# Mutations in a minibinder against a Pseudonocardia HNH endonuclease

The target is an HNH endonuclease from Pseudonocardia.

Target sequence: MNRSEQDERERLFAAQVRALVWSGAVEAFGAVRHEDPIEGYQVLTRSRLDNPLAGVTAALVARNAAARQLAEFAESARAAGRSWDEIGAALGLDSAGDGGGRSRAELAFEWLVEGREPQPEPDRWPSFRAPTTSWRCATCGQRVTDRGPYESHPDDNEDGHAEACARHRADVRAWVRRTGWEDDQ

Starting binder sequence: GEKLEKIANVLRRAALLVGEAKIVERILEKYPDPRVKLEILFEAAGADEEDFFIYEKELKEVLAE

Predicted structure:
Amino acid sequence: MNRSEQDERERLFAAQVRALVWSGAVEAFGAVRHEDPIEGYQVLTRSRLDNPLAGVTAALVARNAAARQLAEFAESARAAGRSWDEIGAALGLDSAGDGGGRSRAELAFEWLVEGREPQPEPDRWPSFRAPTTSWRCATCGQRVTDRGPYESHPDDNEDGHAEACARHRADVRAWVRRTGWEDDQ
Amino acid sequence: GEKLEKIANVLRRAALLVGEAKIVERILEKYPDPRVKLEILFEAAGADEEDFFIYEKELKEVLAE
């Protein structure tokens, strides 16, 4: 099986998992699903949960359930005579391990027994660069860089809102109200 | 022929991904534009638009020859 066929099979399974998580968010955790039109398309819509926190909860439950399945199947594979290296191959780990001192077998054992999931091989793990994420602001439409909740002022924690973004301005006003600080510049 | 077969292949694989193969065949016969057929598949399933864009890219490549 080539990589393109493998990628498509994985997308199919992931789509089923996504559907389960969305269903769980609605049926178990109280969200309502809405369909928003997409500019440029006649029929296609984008699904949205009115309460995305319910989606977070549903996804966490699914992730934890899958983690138990990984442990159970690793035990079954071992009982059936399969090596930790073979389990590592099933997990998609590189045959060279981490390239520096951990074999694929050791990585698989540490992941599934000790809970130490190996990090994907990024181009870099620069210790000098703080992690960020990004999202599209529903109020101003701009893509915002979010540096996390580590600072007091909203401008120190996120960047990229439109100048007149009502959400961002409200956050700044709330900050001023809490701290008594006036931004005179 | 060959171009039509490629278009049908993209649409069939998309229909399997969203689980709508049987009902969608009847709907798709009514809409000749394969781009609209793909939209209907994903809308009927409520599927992730990012998966739609993957199949849309392939379909556009086939249509451009």
């Amino acid at each position: 099986m080539n990589r393109s066929e493998q990628d498509e099979r994985e997308r199919l399974f992931a789509a089923q998992v996504r559907a389960l998580v969305w269903s769980g968010a609605v049926e178990a955790f109280g969200a309502v699903r809405h369909e928003d039109p997409i500019e440029g398309y006649q029929v296609l819509t984008r699904s949205r949960l009115d309460n995305p926190l319910a989606g977070v909860t549903a996804a966490l439950v699914a992730r934890n359930a899958a983690a138990r399945q990984l442990a159970e199947f690793a035990e079954s594979a071992r009982a059936a005579g399969r090596s930790w290296d073979e389990i590592g191959a099933a997990l998609g780990l590189d045959s060279a391990g981490d390239g520096g001192g951990r074999s694929r077998a050791e990585l698989a054992f540490e992941w599934l027994v000790e809970g130490r999931e190996p990090q994907p091989e990024p181009d870099r793990w620069p210790s000098f660069r703080a992690p960020t994420t990004s999202w599209r602001c529903a109020t101003c439409g701009q893509r915002v860089t979010d540096r996390g909740p580590y600072e007091s002022h909203p401008d120190d924690n996120e960047d990229g809102h439109a100048e007149a973004c009502a959400r961002h301005r409200a956050d700044v006003r709330a900050w001023v109200r809490r701290t008594g600080w006036e931004d005179d510049q | 022929g060959e171009k039509l077969e490629k278009i049908a292949n993209v649409l069939r694989r998309a229909a399997l991904l969203v689980g709508e193969a049987k009902i969608v065949e009847r709907i798709l016969e009514k809409y000749p534009d394969p781009r609209v057929k793909l939209e209907i598949l994903f809308e009927a399933a409520g599927a992730d638009e990012e998966d739609f864009f993957i199949y849309e890219k392939e379909l556009k490549e086939v249509l451009a020859e």

Every structure described here, and every gain, loss or lack of change, is a computational estimate rather than a measurement.

## Candidate 1: I54F+Y55H

Both mutations sit in helix 4 of the starting binder, which has no reliable placement on the target. Together they are predicted to be harmful. The candidate cannot be placed reliably either, so contacts offer no explanation, and the starting design remains the current lead.

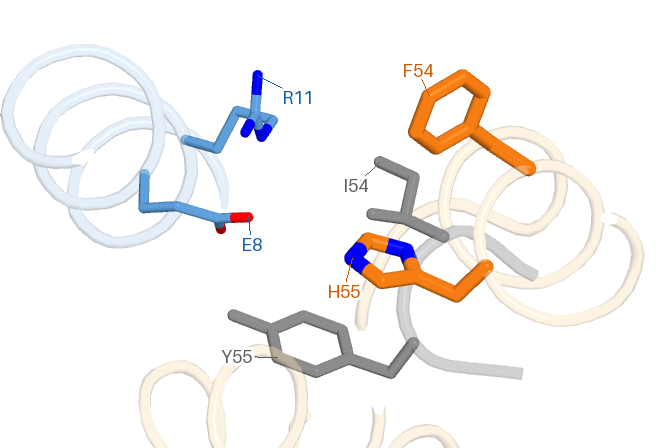
I54F+Y55H near target E8 and R11, with old side chains in gray, new ones in orange and target residues in blue. Only one of the repeated predictions is pictured each time, with dashes for its possible hydrogen bonds; the discussion ignores those that don't recur across predictions.

## Candidate 2: E49V

Binder E49, in helix 4, has no assignable contacts and becomes a small hydrophobic valine. The predicted effect is strongly positive, and this becomes the current lead. The binder now adopts a defined position, with V49 against target I38 and R46. Valine probably suits the isoleucine and the arginine's hydrocarbon stem better than a carboxylate does.

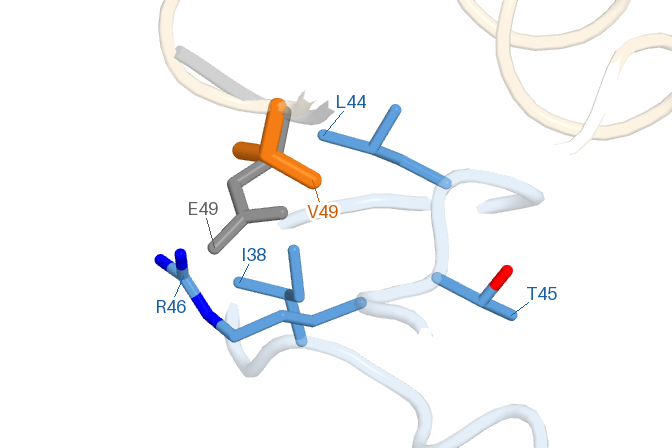
E49V with target I38, L44, T45 and R46.

## Candidate 3: R13N+L17M

In binder helix 1, R13 forms a salt bridge with target E8, and L17 rests on target R11, L12 and A15. The candidate is predicted to bind more weakly and is dropped. N13 only grazes E8, and M17 keeps just R11. Thinner coverage of this target helix may outweigh new hydrogen bonds from binder E43 to target T45.

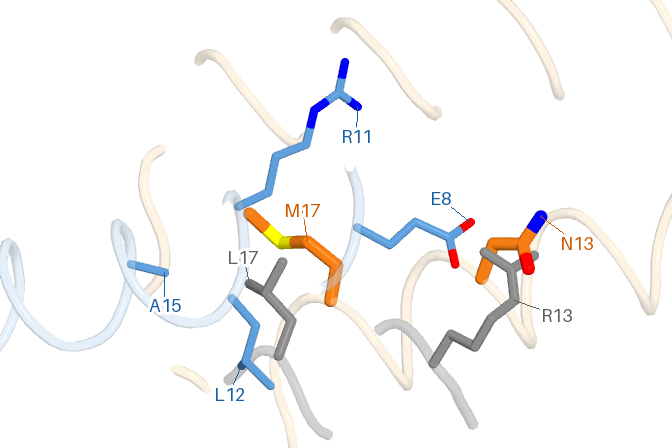
R13N+L17M with target E8, R11, L12 and A15.

## Candidate 4: R26E

This mutation reverses the charge of binder R26, a helix 2 residue without lasting target contacts. It is predicted to be harmless but brings no gain, so the current lead stands. E26 also lacks a steady partner, which probably explains the indifference.

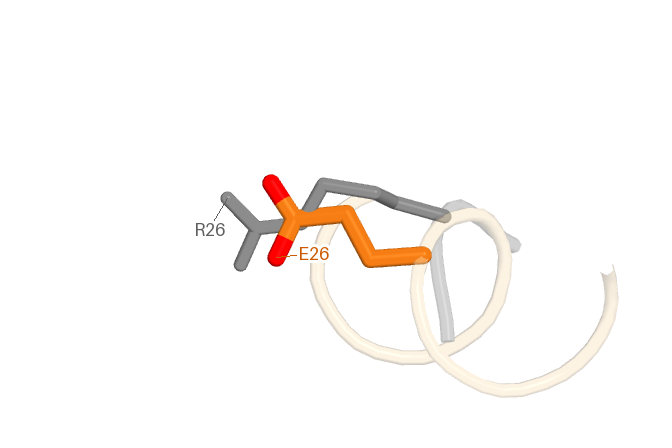
R26E, with no target residue near enough to draw.

## Candidate 5: E39L+F53W

Binder E39, in helix 3, touches target Y41 and L44 and hydrogen-bonds to the target loop backbone at Q42, V43 and L44. Binder F53, in helix 4, also touches Y41. The pair is predicted to be very harmful and is discarded. The binder loses its defined placement, plausibly because leucine cannot make those hydrogen bonds, though the bulkier W53 may contribute.

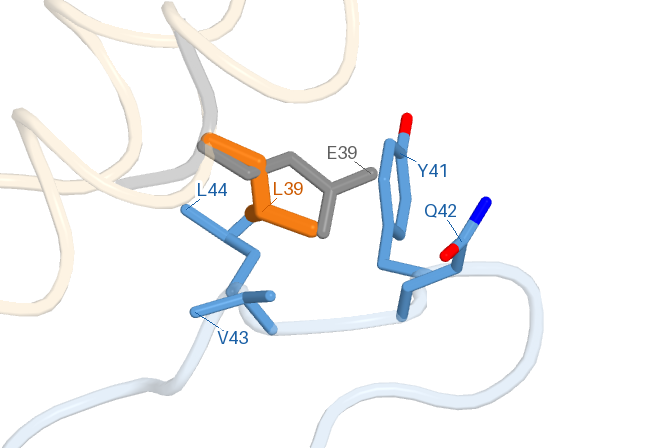
E39L laid onto the earlier design's pose, with target Y41, Q42, V43 and L44.

## Candidate 6: I40A+E43R

In binder helix 3, I40 contacts target V43, while E43 contacts target V43 and T45. This candidate is predicted to bind more tightly and becomes the current lead. A40 only brushes target V43, while R43 hydrogen-bonds to that valine's backbone and lies against T45.

Binder Y31 and V36 now reach the target loop, although binder L17 loses target R11 and A15, and binder D48 loses its salt bridge to target R18. The smaller alanine may let the loop settle closer, but this candidate alone cannot separate the two mutations.

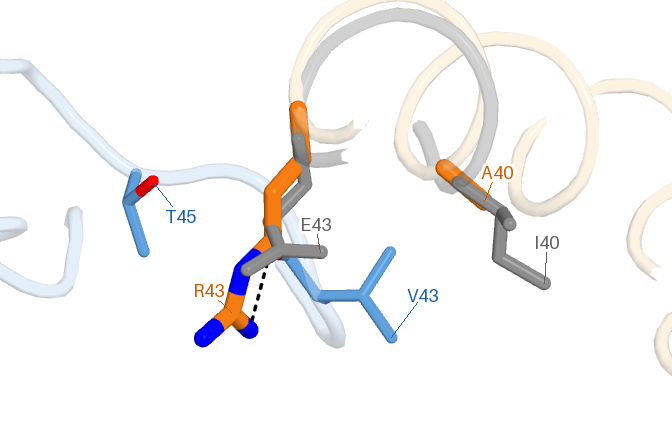
I40A+E43R with target V43 and T45.

## Candidate 7: G1S+R43K

Binder G1 has no persistent target contact, whereas R43 meets target T45 and the V43 backbone. The predicted effect is neutral, and neither mutation is kept. S1 stays unengaged, and K43 touches both target residues without the hydrogen bond, suggesting that this bond is dispensable.

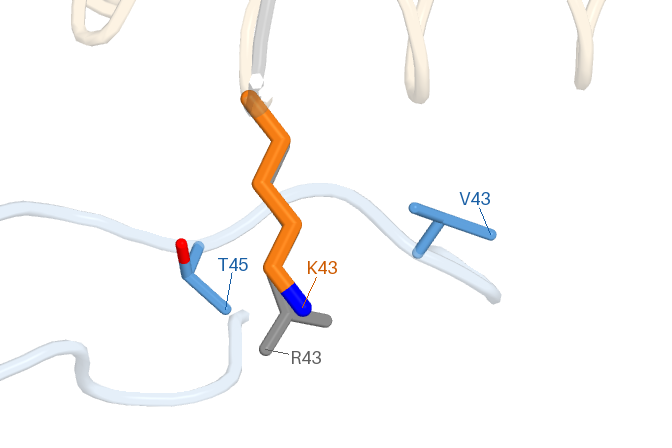
R43K with target V43 and T45.

## Candidate 8: R43E

Binder R43, against target V43 and T45, reverts to glutamate while A40 stays. Predicted binding is essentially unchanged, and the current lead keeps arginine. E43 hydrogen-bonds to the side chain and backbone of T45, perhaps offsetting its proximity to the like-charged target E35. Since the reversion costs little, I40A is the likely source of the gain in candidate 6.

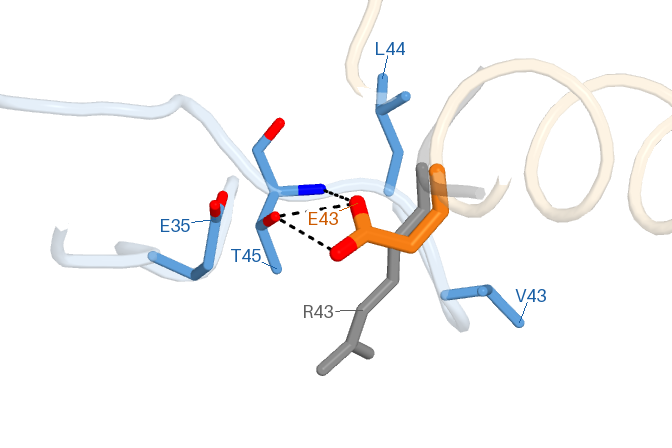
R43E with target E35, V43, L44 and T45.

## Candidate 9: V36L+F42L

In binder helix 3, V36 lies against target Q42 and V43, and F42 skims target L44. The mutations are predicted to be harmless, without displacing the current lead. L36 keeps only Q42, binder R43 adds packing against target V43, and binder L42 remains marginal. These small shifts appear to balance.

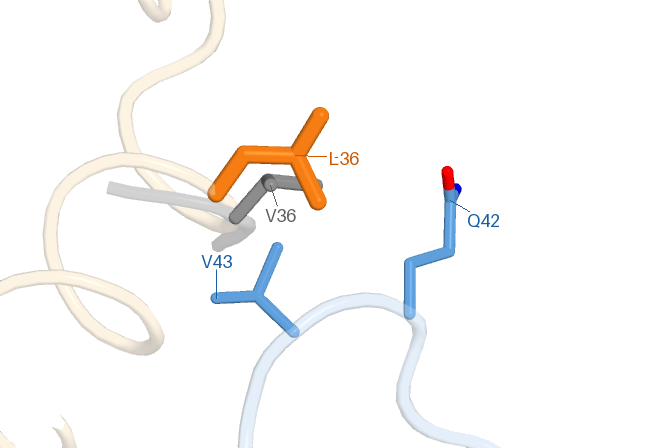
V36L with target Q42 and V43.

## Candidate 10: A47W

Binder A47 sits in a loop, just within reach of target R18. With tryptophan there, the predicted effect is negative, so alanine stays. W47 does gain contacts with target R11 and A15, which leaves the decline unexplained, though the large ring may be awkward to accommodate.

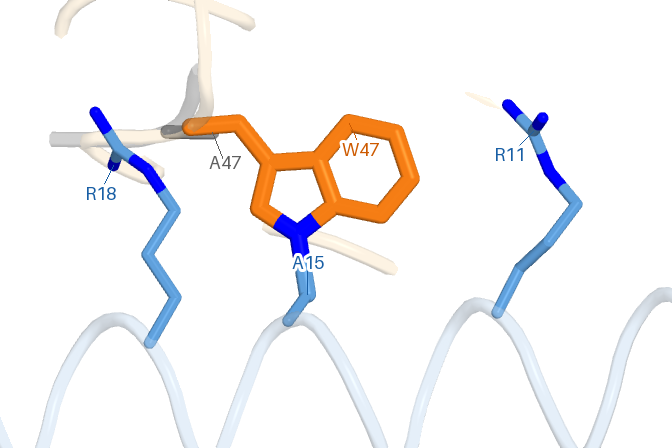
A47W with target R11, A15 and R18.

## Candidate 11: R13P

Proline replaces binder R13, the salt-bridge partner of target E8. Predicted binding holds level, and the current lead is retained. P13 still touches E8, binder L17 regains target A15, and binder D48 recovers its salt bridge with target R18. These contacts may compensate, and the lost E8 salt bridge alone now seems a doubtful explanation for candidate 3.

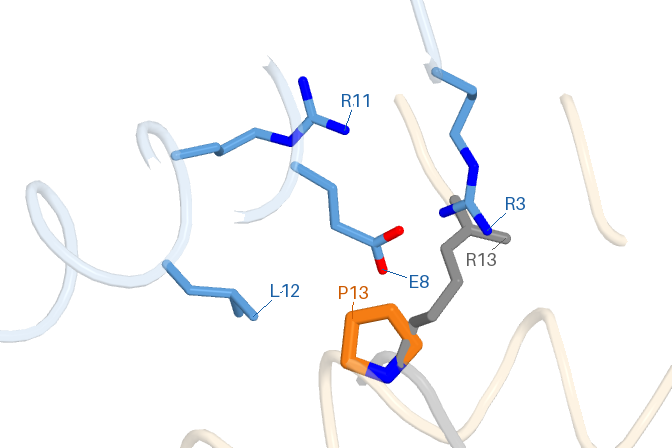
R13P with target R3, E8, R11 and L12.

## Candidate 12: R13S+E39W

Binder R13 pairs with target E8, and binder E39 holds the backbone of target Q42, V43 and L44. The candidate is predicted to bind far more weakly and is set aside. No dependable placement remains. Because position 13 tolerates proline, suspicion falls mainly on W39, whose bulky ring cannot reproduce glutamate's hydrogen bonds.

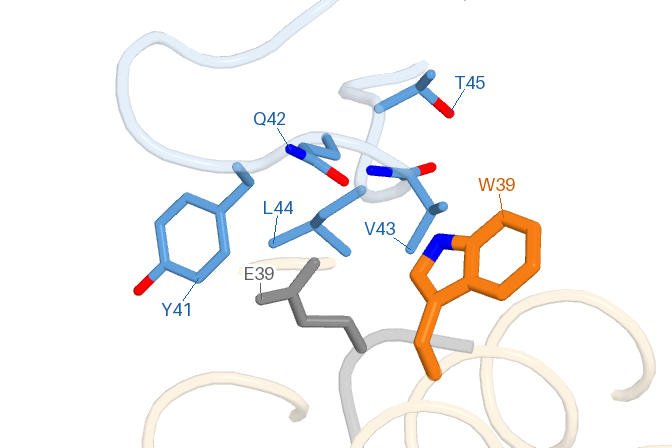
E39W with target Y41, Q42, V43, L44 and T45.

## Candidate 13: E39Q+K57E

Binder E39, bonded to the target loop backbone, becomes its amide counterpart, while K57 in helix 4, with no steady partner, reverses charge. The predicted effect is neutral, leaving the current lead in place. Q39 preserves the packing and the hydrogen bonds to target Q42, V43 and L44, and E57 stays unengaged. Reach and hydrogen bonding thus seem to matter more than charge at position 39.

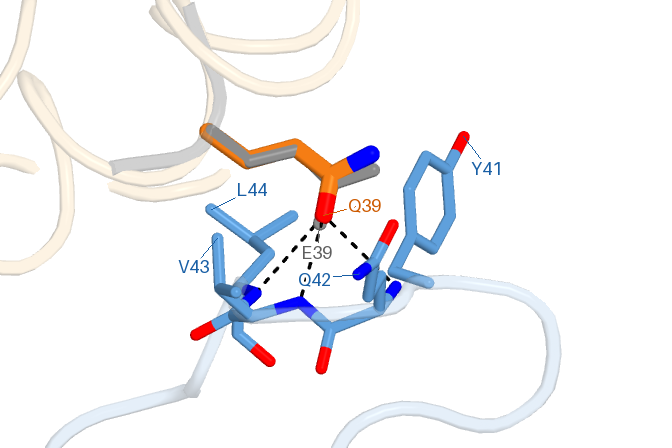
E39Q with target Y41, Q42, V43 and L44.

## Candidate 14: F52V+E56F

In binder helix 4, F52 presses against target Y41 and L44, and E56 touches and hydrogen-bonds to Y41. The combination is predicted to be harmful and is not kept. V52 loses steady contact, while F56 meets Y41 and L44 without a hydrogen bond. The new ring apparently fails to make up for what is removed.

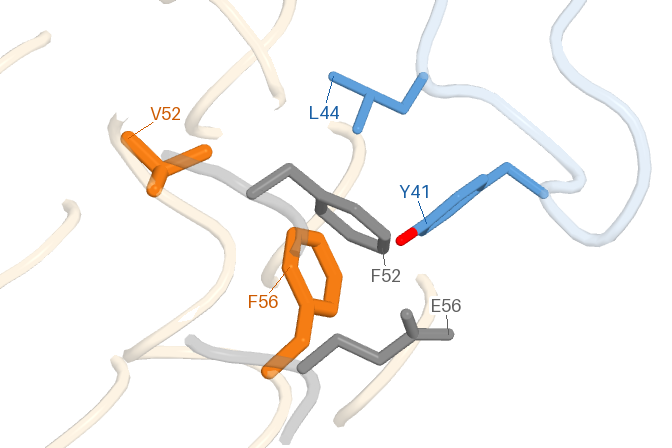
F52V+E56F with target Y41 and L44.

## Candidate 15: L17F+E56W

Binder L17 touches only target L12 in the current lead, and binder E56 hydrogen-bonds to target Y41. The predicted effect is positive, and both mutations are carried forward. F17 spans target R11, L12 and A15, W56 lies against Y41, and binder Y55 gains packing and a hydrogen bond with target E8.

Broader aromatic coverage probably helps, though neither mutation is isolated. The hydrogen bond to Y41 disappears here too, which points toward F52V as the liability in candidate 14.

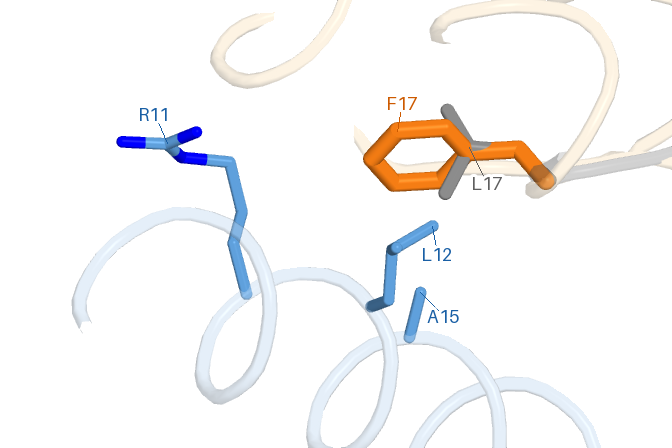
L17F with target R11, L12 and A15.

## Candidate 16: E39I+V49F

Binder E39 engages the target loop from Y41 to L44, and binder V49 sits against target I38 and R46. These mutations are predicted to be severely harmful, and the current lead stands. The binder can no longer be positioned with confidence. Isoleucine lacks hydrogen-bonding groups and phenylalanine may crowd the valine's site, so either could be responsible.

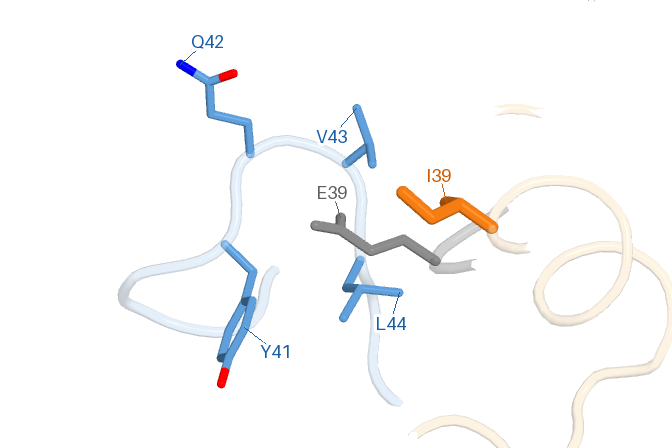
E39I with target Y41, Q42, V43 and L44.

## Candidate 17: E39D+F53G

Binder E39, bonded to the target loop backbone, shortens by one carbon, and binder F53 gives up the ring that touches target Y41. The predicted effect is strongly negative, and the pair is rejected. No reliable complex emerges. Aspartate may fall short of the backbone, while glycine removes packing and may destabilize helix 4.

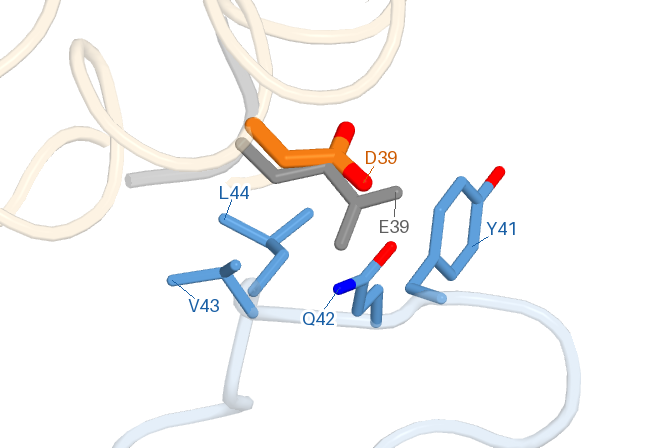
E39D with target Y41, Q42, V43 and L44.

## Candidate 18: E39S

Binder E39, which contacts target Y41 through L44, now changes alone. The serine variant is predicted to bind more weakly, so glutamate stays. S39 touches only L44 and loses the backbone hydrogen bonds, and binder V36 loses target Q42 and V43. This supports the inference that position 39 needs length as well as polarity.

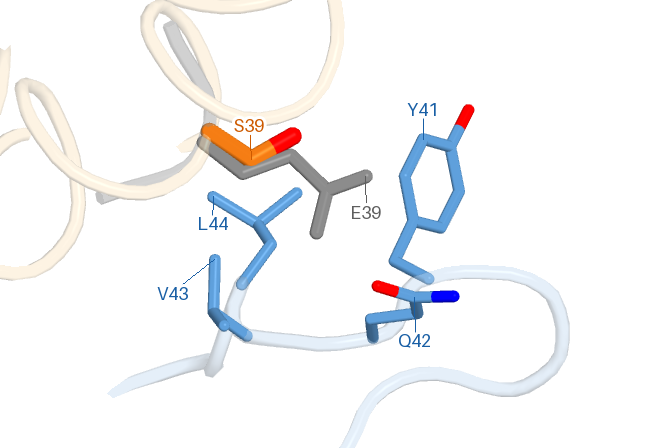
E39S with target Y41, Q42, V43 and L44.

## The final design: L17F+I40A+E43R+E49V+E56W

Candidate 15 is the best overall. Its interface is modelled with confidence, and it is predicted to bind far more tightly than the starting design.

Final binder sequence: GEKLEKIANVLRRAALFVGEAKIVERILEKYPDPRVKLEALFRAAGADVEDFFIYWKELKEVLAE

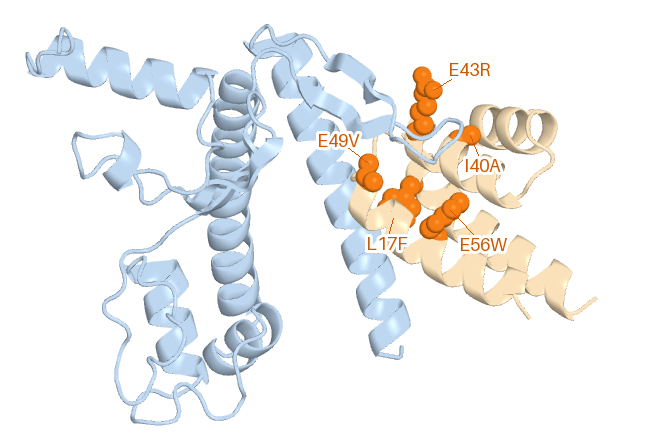
The final complex, with the target in pale blue, the binder in pale orange and side chains that differ from the start as orange spheres.

## What this target wants from a binder

The predictions favor a long hydrogen-bond acceptor, glutamate or glutamine, at binder position 39 to meet the backbone of target Q42, V43 and L44. Nearby, they favor a small residue at binder position 40, a compact hydrophobic one at 49 against target I38 and R46, and aromatic rings at 52, 53 and 56 around target Y41. On the target helix, the preferred design lays binder F17 across R11, L12 and A15, with binder Y55 hydrogen-bonded to E8 and R11. The evidence for the aromatic choices comes only from paired mutations.

Charge appears to matter little at binder positions 26, 43 and 57. The predictions argue against short or hydrophobic residues at 39, tryptophan at 47 and, less certainly, removing the rings at 52 and 53.